The binder covers a mixed surface of helices, strand edges and loops on a bacterial flavin reductase-like domain-containing protein. All structures and effects described here come from computer modelling and may not reflect real binding.

Target: MNMVDHRFDIVDQATYRNGMSRLGTSVSVVTTLSGGKRFGFTASAVCSVSDTPATLLVCINRGSSSFPAFEGSRYFCVNTLMPGQEEISDVFGGRMPSSDRFAHGEWGDGLTGVPVLANASVSFECELTNAVDEATHRVLFGRVIDIRENEERATLLYCMRRYLRG

Starting binder: QEAEATVTKNGEELEVTEIRLVEDDEFLATVYDPEFDETAYLELEQEGDEVKILSIESPFDFPNFENITIEVDIEELDALR

Structure prediction before any mutation:
């Protein structure tokens, strides 16, 4: 059924991806604990929602090997990477199978037991408060319950299909 | 040492840059799409003479891998063990 008169076509994937490659973003590894096991994936779709209360969102592909773990988790951590941690980004982006990823980087436990990267640029430990499915992804909304910051003020960025130092 | 594979997306062939053994009957294929300058990782499972895709992952979350098929020579895949 045609719900609305669609006067405009949606841009194709190539056009969309080229446009989005210009949008600078931080590079993060989003982590959780499920069934006593650690899971995580590399994400660039992280955004502040509000500071009243402290709230962020993260998008996860429902086809990700980590998605089943995040589907049932109440807590997660957003670990924004430092320059020099590009290997961690690649590993959690799929270069290593899910079971082998946490051998890369130094991981401790957060307040809720979720993995927290010791030398991240910043880590946001979150309680899941809402989730919405859209297209291929699930948007996870997290209330931020703890923040840990690196003493060095820098961050790993991704823009124009390249890693950059912020 | 290498296994050759053909991966297609919507009927278009992609470049398979690596296939490696993970454990038992599980393999990881690295796939490059030059049209989008995008790398994705396919988690594969061999079941006898067949291979199926368990998951598809990309570090920058571009959901571009619908209608993906893979064909690989089972003897070459076994040689990676």

Each mutant is compared with its parent, the best design so far.

How does E66R affect predicted binding?

Result: It weakens. The binder's loop residue Glu66 only grazes the target's Thr136, yet reversing its charge leaves no reliable binding pose. That faint contact does not explain the loss.

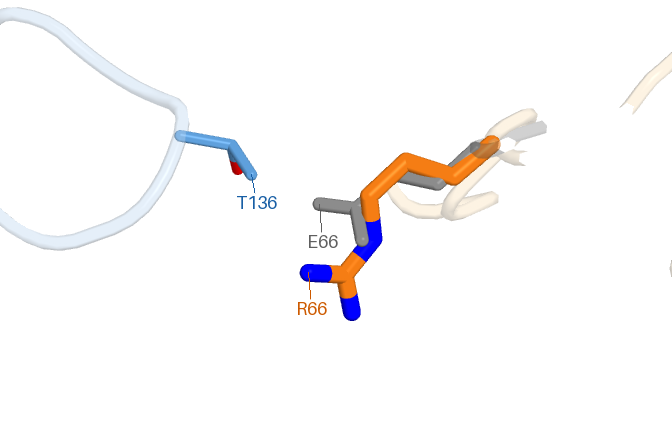
E66R near the target's Thr136, with the old side chain gray, the new one orange and target residues blue. Throughout, dashed lines are the polar contacts of just the one model drawn; the description keeps to bonds found in a majority of the models.

Would F36R disrupt binding?

Result: Yes, in the model. The binder's loop residue Phe36 rests against the target's Gln13, Ala14 and Arg17, while its backbone hydrogen-bonds to Arg161. The mutant cannot be placed confidently, perhaps because these arginines repel another positive charge.

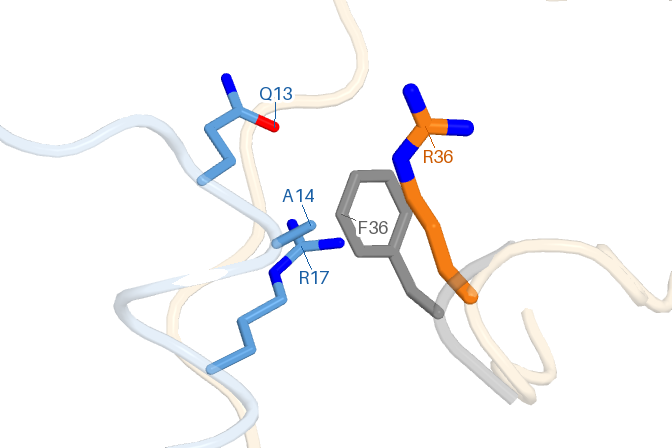
F36R with the target's Gln13, Ala14 and Arg17.

Claim: the E57R/S58D mutant and the parent bind about equally. True or false?

Result: False; predicted binding is far worse. On the binder's fifth strand, Glu57 hydrogen-bonds to the target's Ser64 and Ser65 and forms a salt bridge with Arg101. The binder's Ser58 merely brushes target Gly93. No convincing pose survives; losing the salt bridge is a plausible cause, though neither mutation is isolated.

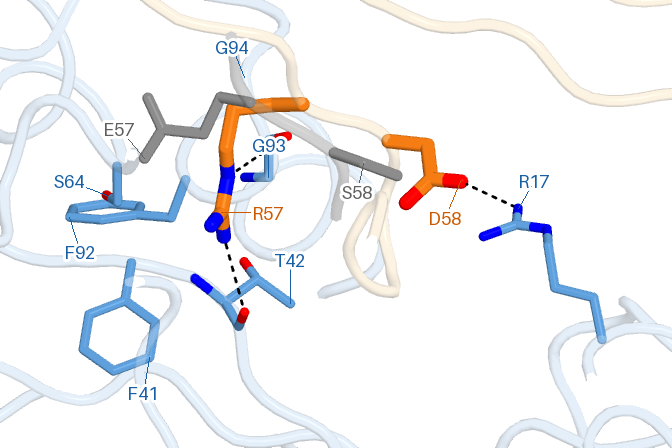
E57R and S58D with the target's Ser64, Gly93 and Gly94.

What does K9Y do to predicted affinity?

Result: It goes up. Lys9, on the binder's first strand, has no lasting target contact, whereas tyrosine both packs against and hydrogen-bonds to the target's Gln13. Its ring and hydroxyl seem to extend the interface. The mutation is kept.

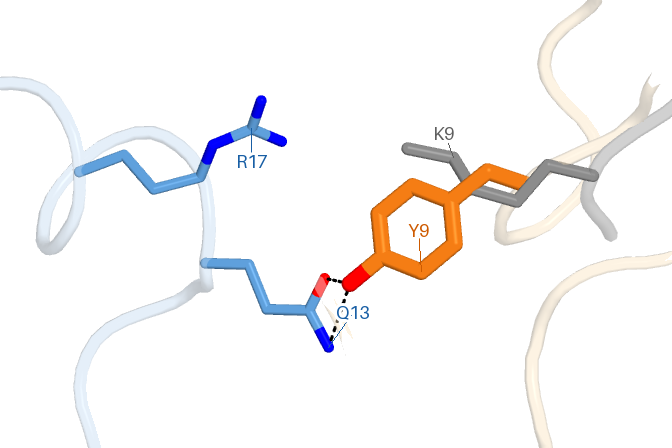
K9Y with the target's Gln13 and Arg17.

Would S58N with F60L impair binding?

Result: Yes, weaker binding is expected. Like serine, the binder's Asn58 hardly reaches target Gly93. In the same loop, Phe60 lies against the target's Tyr158 and Tyr163; leucine trades Tyr163 for Val27. Lost aromatic packing may matter, but the mutations' effects cannot be separated.

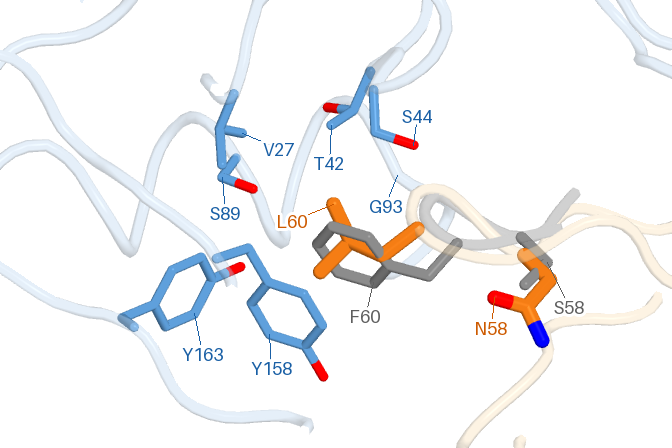
S58N and F60L with the target's Val27, Gly93, Tyr158 and Tyr163.

Claim: F62L leaves binding about the same. True or false?

Result: True, as modelled. In this parent, the binder's loop residue Phe62 only skims the target's Arg17 and Asn61, so there seems little to lose. Leucine settles against Asn61, and the parent stays.

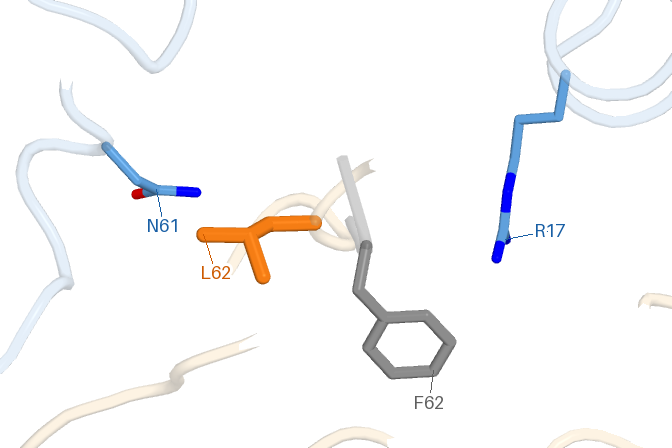
F62L with the target's Arg17 and Asn61.

How is the favourability of binding affected by E57D?

Result: It is predicted to rise. Aspartate keeps the bonds to the target's Ser64, Ser65 and Arg101, and the binder's Ser58 gains a backbone hydrogen bond with target Gly93. The shorter acid may let the backbones approach more closely. It carries forward.

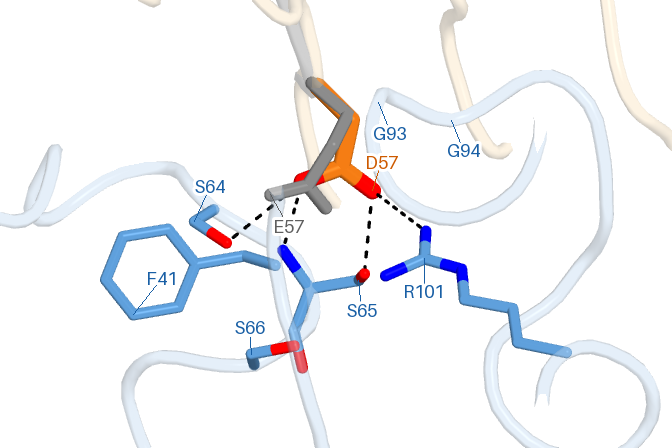
E57D with the target's Ser64, Ser65 and Arg101.

Would F36L disrupt binding?

Result: Yes, predicted binding suffers. Leucine retains the contacts with the target's Ala14, Arg17 and Arg161 but misses Asn18, which the ring reaches in this parent. The smaller side chain probably covers this helix less fully.

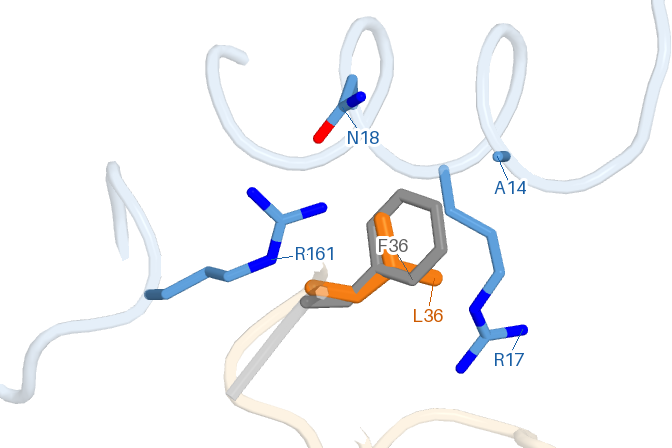
F36L with the target's Ala14, Arg17, Asn18 and Arg161.

Claim: Y41D with S55D makes little difference. True or false?

Result: False; modelled binding is much worse. On neighbouring binder strands, Tyr41 covers the target's Gly93, Gly94 and Arg95, and Ser55 meets its Ser65. The mutant has no dependable pose. Removing a broad ring or burying charges could each be responsible.

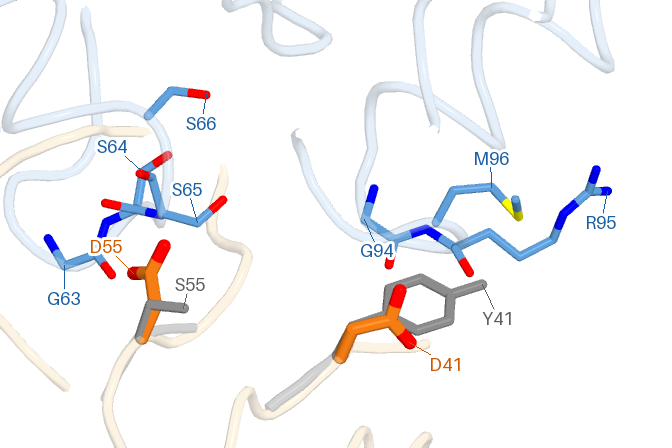
Y41D and S55D, laid onto the parent's pose, with the target's Ser65, Gly94 and Arg95.

How do P59I, F60M, F65L and N67D together affect binding?

Result: The prediction improves. All lie in one binder loop. Ile59 keeps proline's contact with target Thr42, leaves Gly93 and adds a backbone hydrogen bond to Ser44, possibly using the amide hydrogen that proline lacks. Met60 retains target Tyr158 but loses Ser44 and Tyr163. Leu65 still meets target Gly63, and position 67 stays unengaged. The binder's Phe62 also gains target Tyr16. All four are kept, with none individually credited.

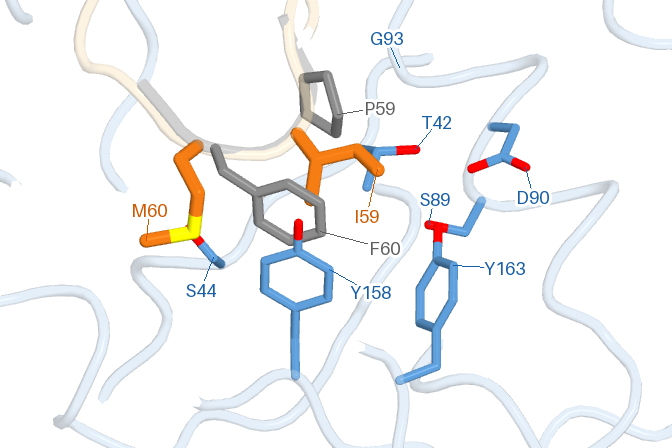
P59I and F60M with the target's Thr42, Ser44 and Tyr158.

Would combining F36L, I59T and D61K disrupt binding?

Result: Yes, severely, by prediction. The binder's Leu36 loses packing with the target's Arg17, Asn18 and Arg161, and Thr59 loses the bond to target Ser44. Lys61 abandons aspartate's contact with target His137 and only brushes Arg17. Several losses probably add up.

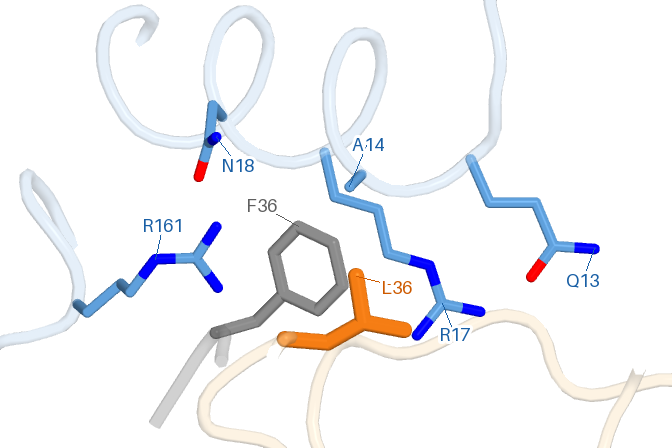
F36L with the target's Ala14, Arg17, Asn18 and Arg161.

Claim: on the current parent, F62L binds about equally. True or false?

Result: False; it is expected to bind worse. The binder's Phe62 now nestles against the target's Tyr16 and Arg17, while leucine scarcely reaches Arg17. The formerly neutral swap apparently costs more once the ring is engaged.

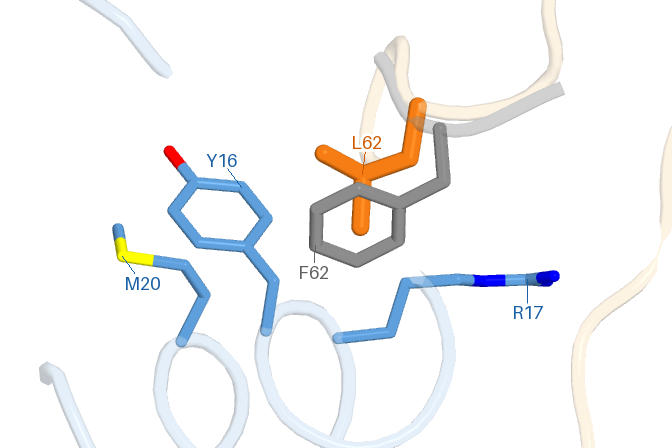
F62L with the target's Tyr16, Arg17 and Met20.

What does D24G do to predicted affinity?

Result: It is essentially unaffected. Neither residue at this binder loop position makes steady contact with the target, and the parent stays.

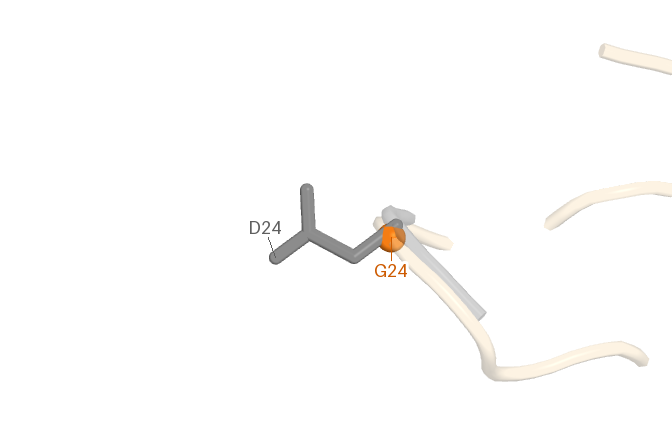
D24G, with no target residue close enough to draw.

Would F36L, I56V and F62E together impair binding?

Result: No, they enhance predicted binding. The binder's Leu36 again packs less widely. Val56, on the fifth strand, keeps the backbone bond to target Gly63 but loses packing there. Glu62 leaves target Tyr16 and stays against Arg17, whose charge may suit it. The binder's Asp61 gains hydrogen bonds with the target's Asn61. All three carry forward, although F36L alone was unfavourable earlier and the gain cannot be assigned.

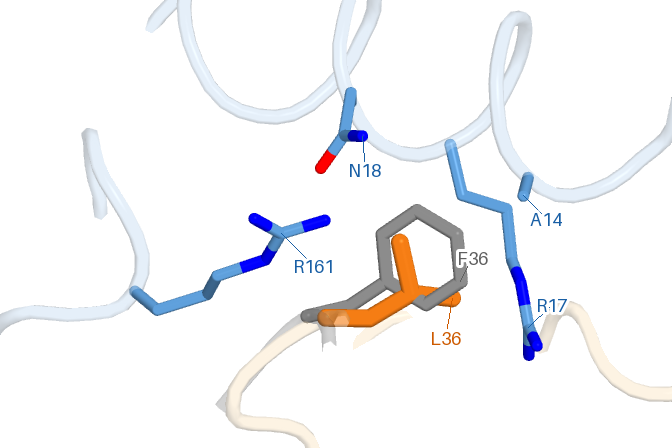
F36L with the target's Ala14, Arg17, Asn18 and Arg161.

Claim: the N10H/L28V/D61A/L65F mutant matches the parent. True or false?

Result: False; computed binding is far weaker. In a binder loop, His10 still touches target Gln13 but loses asparagine's hydrogen bond. Val28, on the third strand, no longer reaches target Met96. Ala61 loses the bonds to the target's Asn61 and His137, and Phe65 leaves target Gly63. Any of these could contribute.

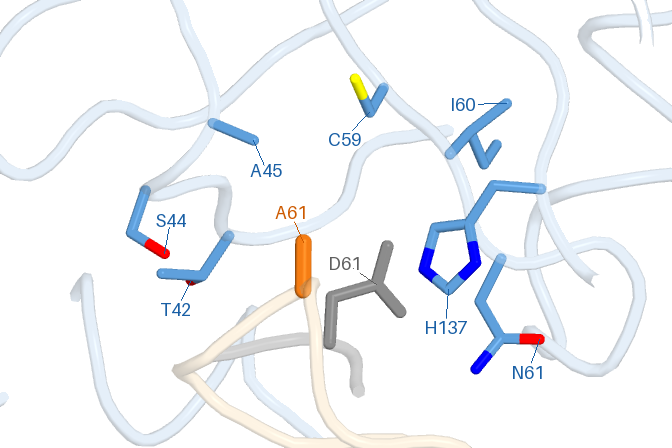
D61A with the target's Ser44, Asn61 and His137.

How do E38D and D61G affect the favourability of binding?

Result: It goes up in the model. On the binder's fourth strand, Asp38 preserves glutamate's salt bridges with the target's Arg17 and Arg161. Gly61 keeps the backbone bonds to the target's Asn61 and His137, perhaps by allowing a shape that alanine disfavours. The binder's Leu36 regains target Arg17. Both are kept, their separate effects unknown.

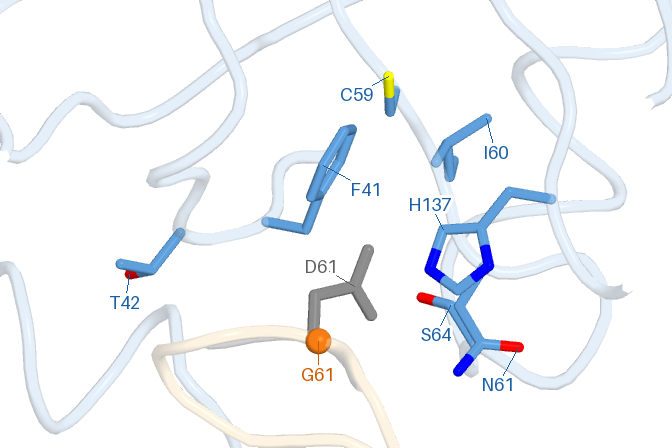
D61G with the target's Asn61 and His137.

This mutant is the best overall, with a confidently modelled interface and far better predicted binding than the start: QEAEATVTYNGEELEVTEIRLVEDDEFLATVYDPELDDTAYLELEQEGDEVKILSVDSIMGEPNLEDITIEVDIEELDALR

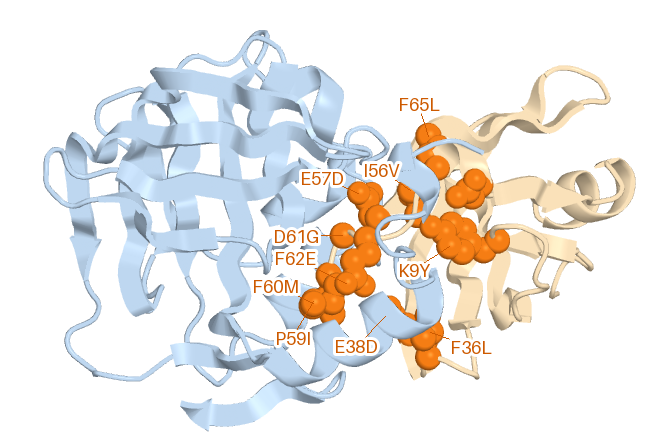
The final complex, with the target pale blue, the binder pale orange and changed side chains as orange spheres.

What does this target want from a binder?

The predictions favor acids facing its arginines: a short one at binder position 57 for Arg101 and the nearby serines, and others at 38 and 62 for Arg17, with 38 also reaching Arg161. They favor tyrosine at binder position 9, beside target Gln13, and hydrophobic side chains at 28, 36, 59, 60 and 65. The binder's Tyr41 covers target Gly94 and Arg95, while its backbone at 56, 58 and 61 supplies hydrogen bonds, with glycine suiting 61.

The predictions argue against arginine at binder positions 36 and 66 and, less certainly because other mutations came along, against positive charge at 57 or 61 and acids at 41 and 55. Shrinking an engaged aromatic ring at 36 or 62 is unfavourable alone, yet can succeed alongside other changes.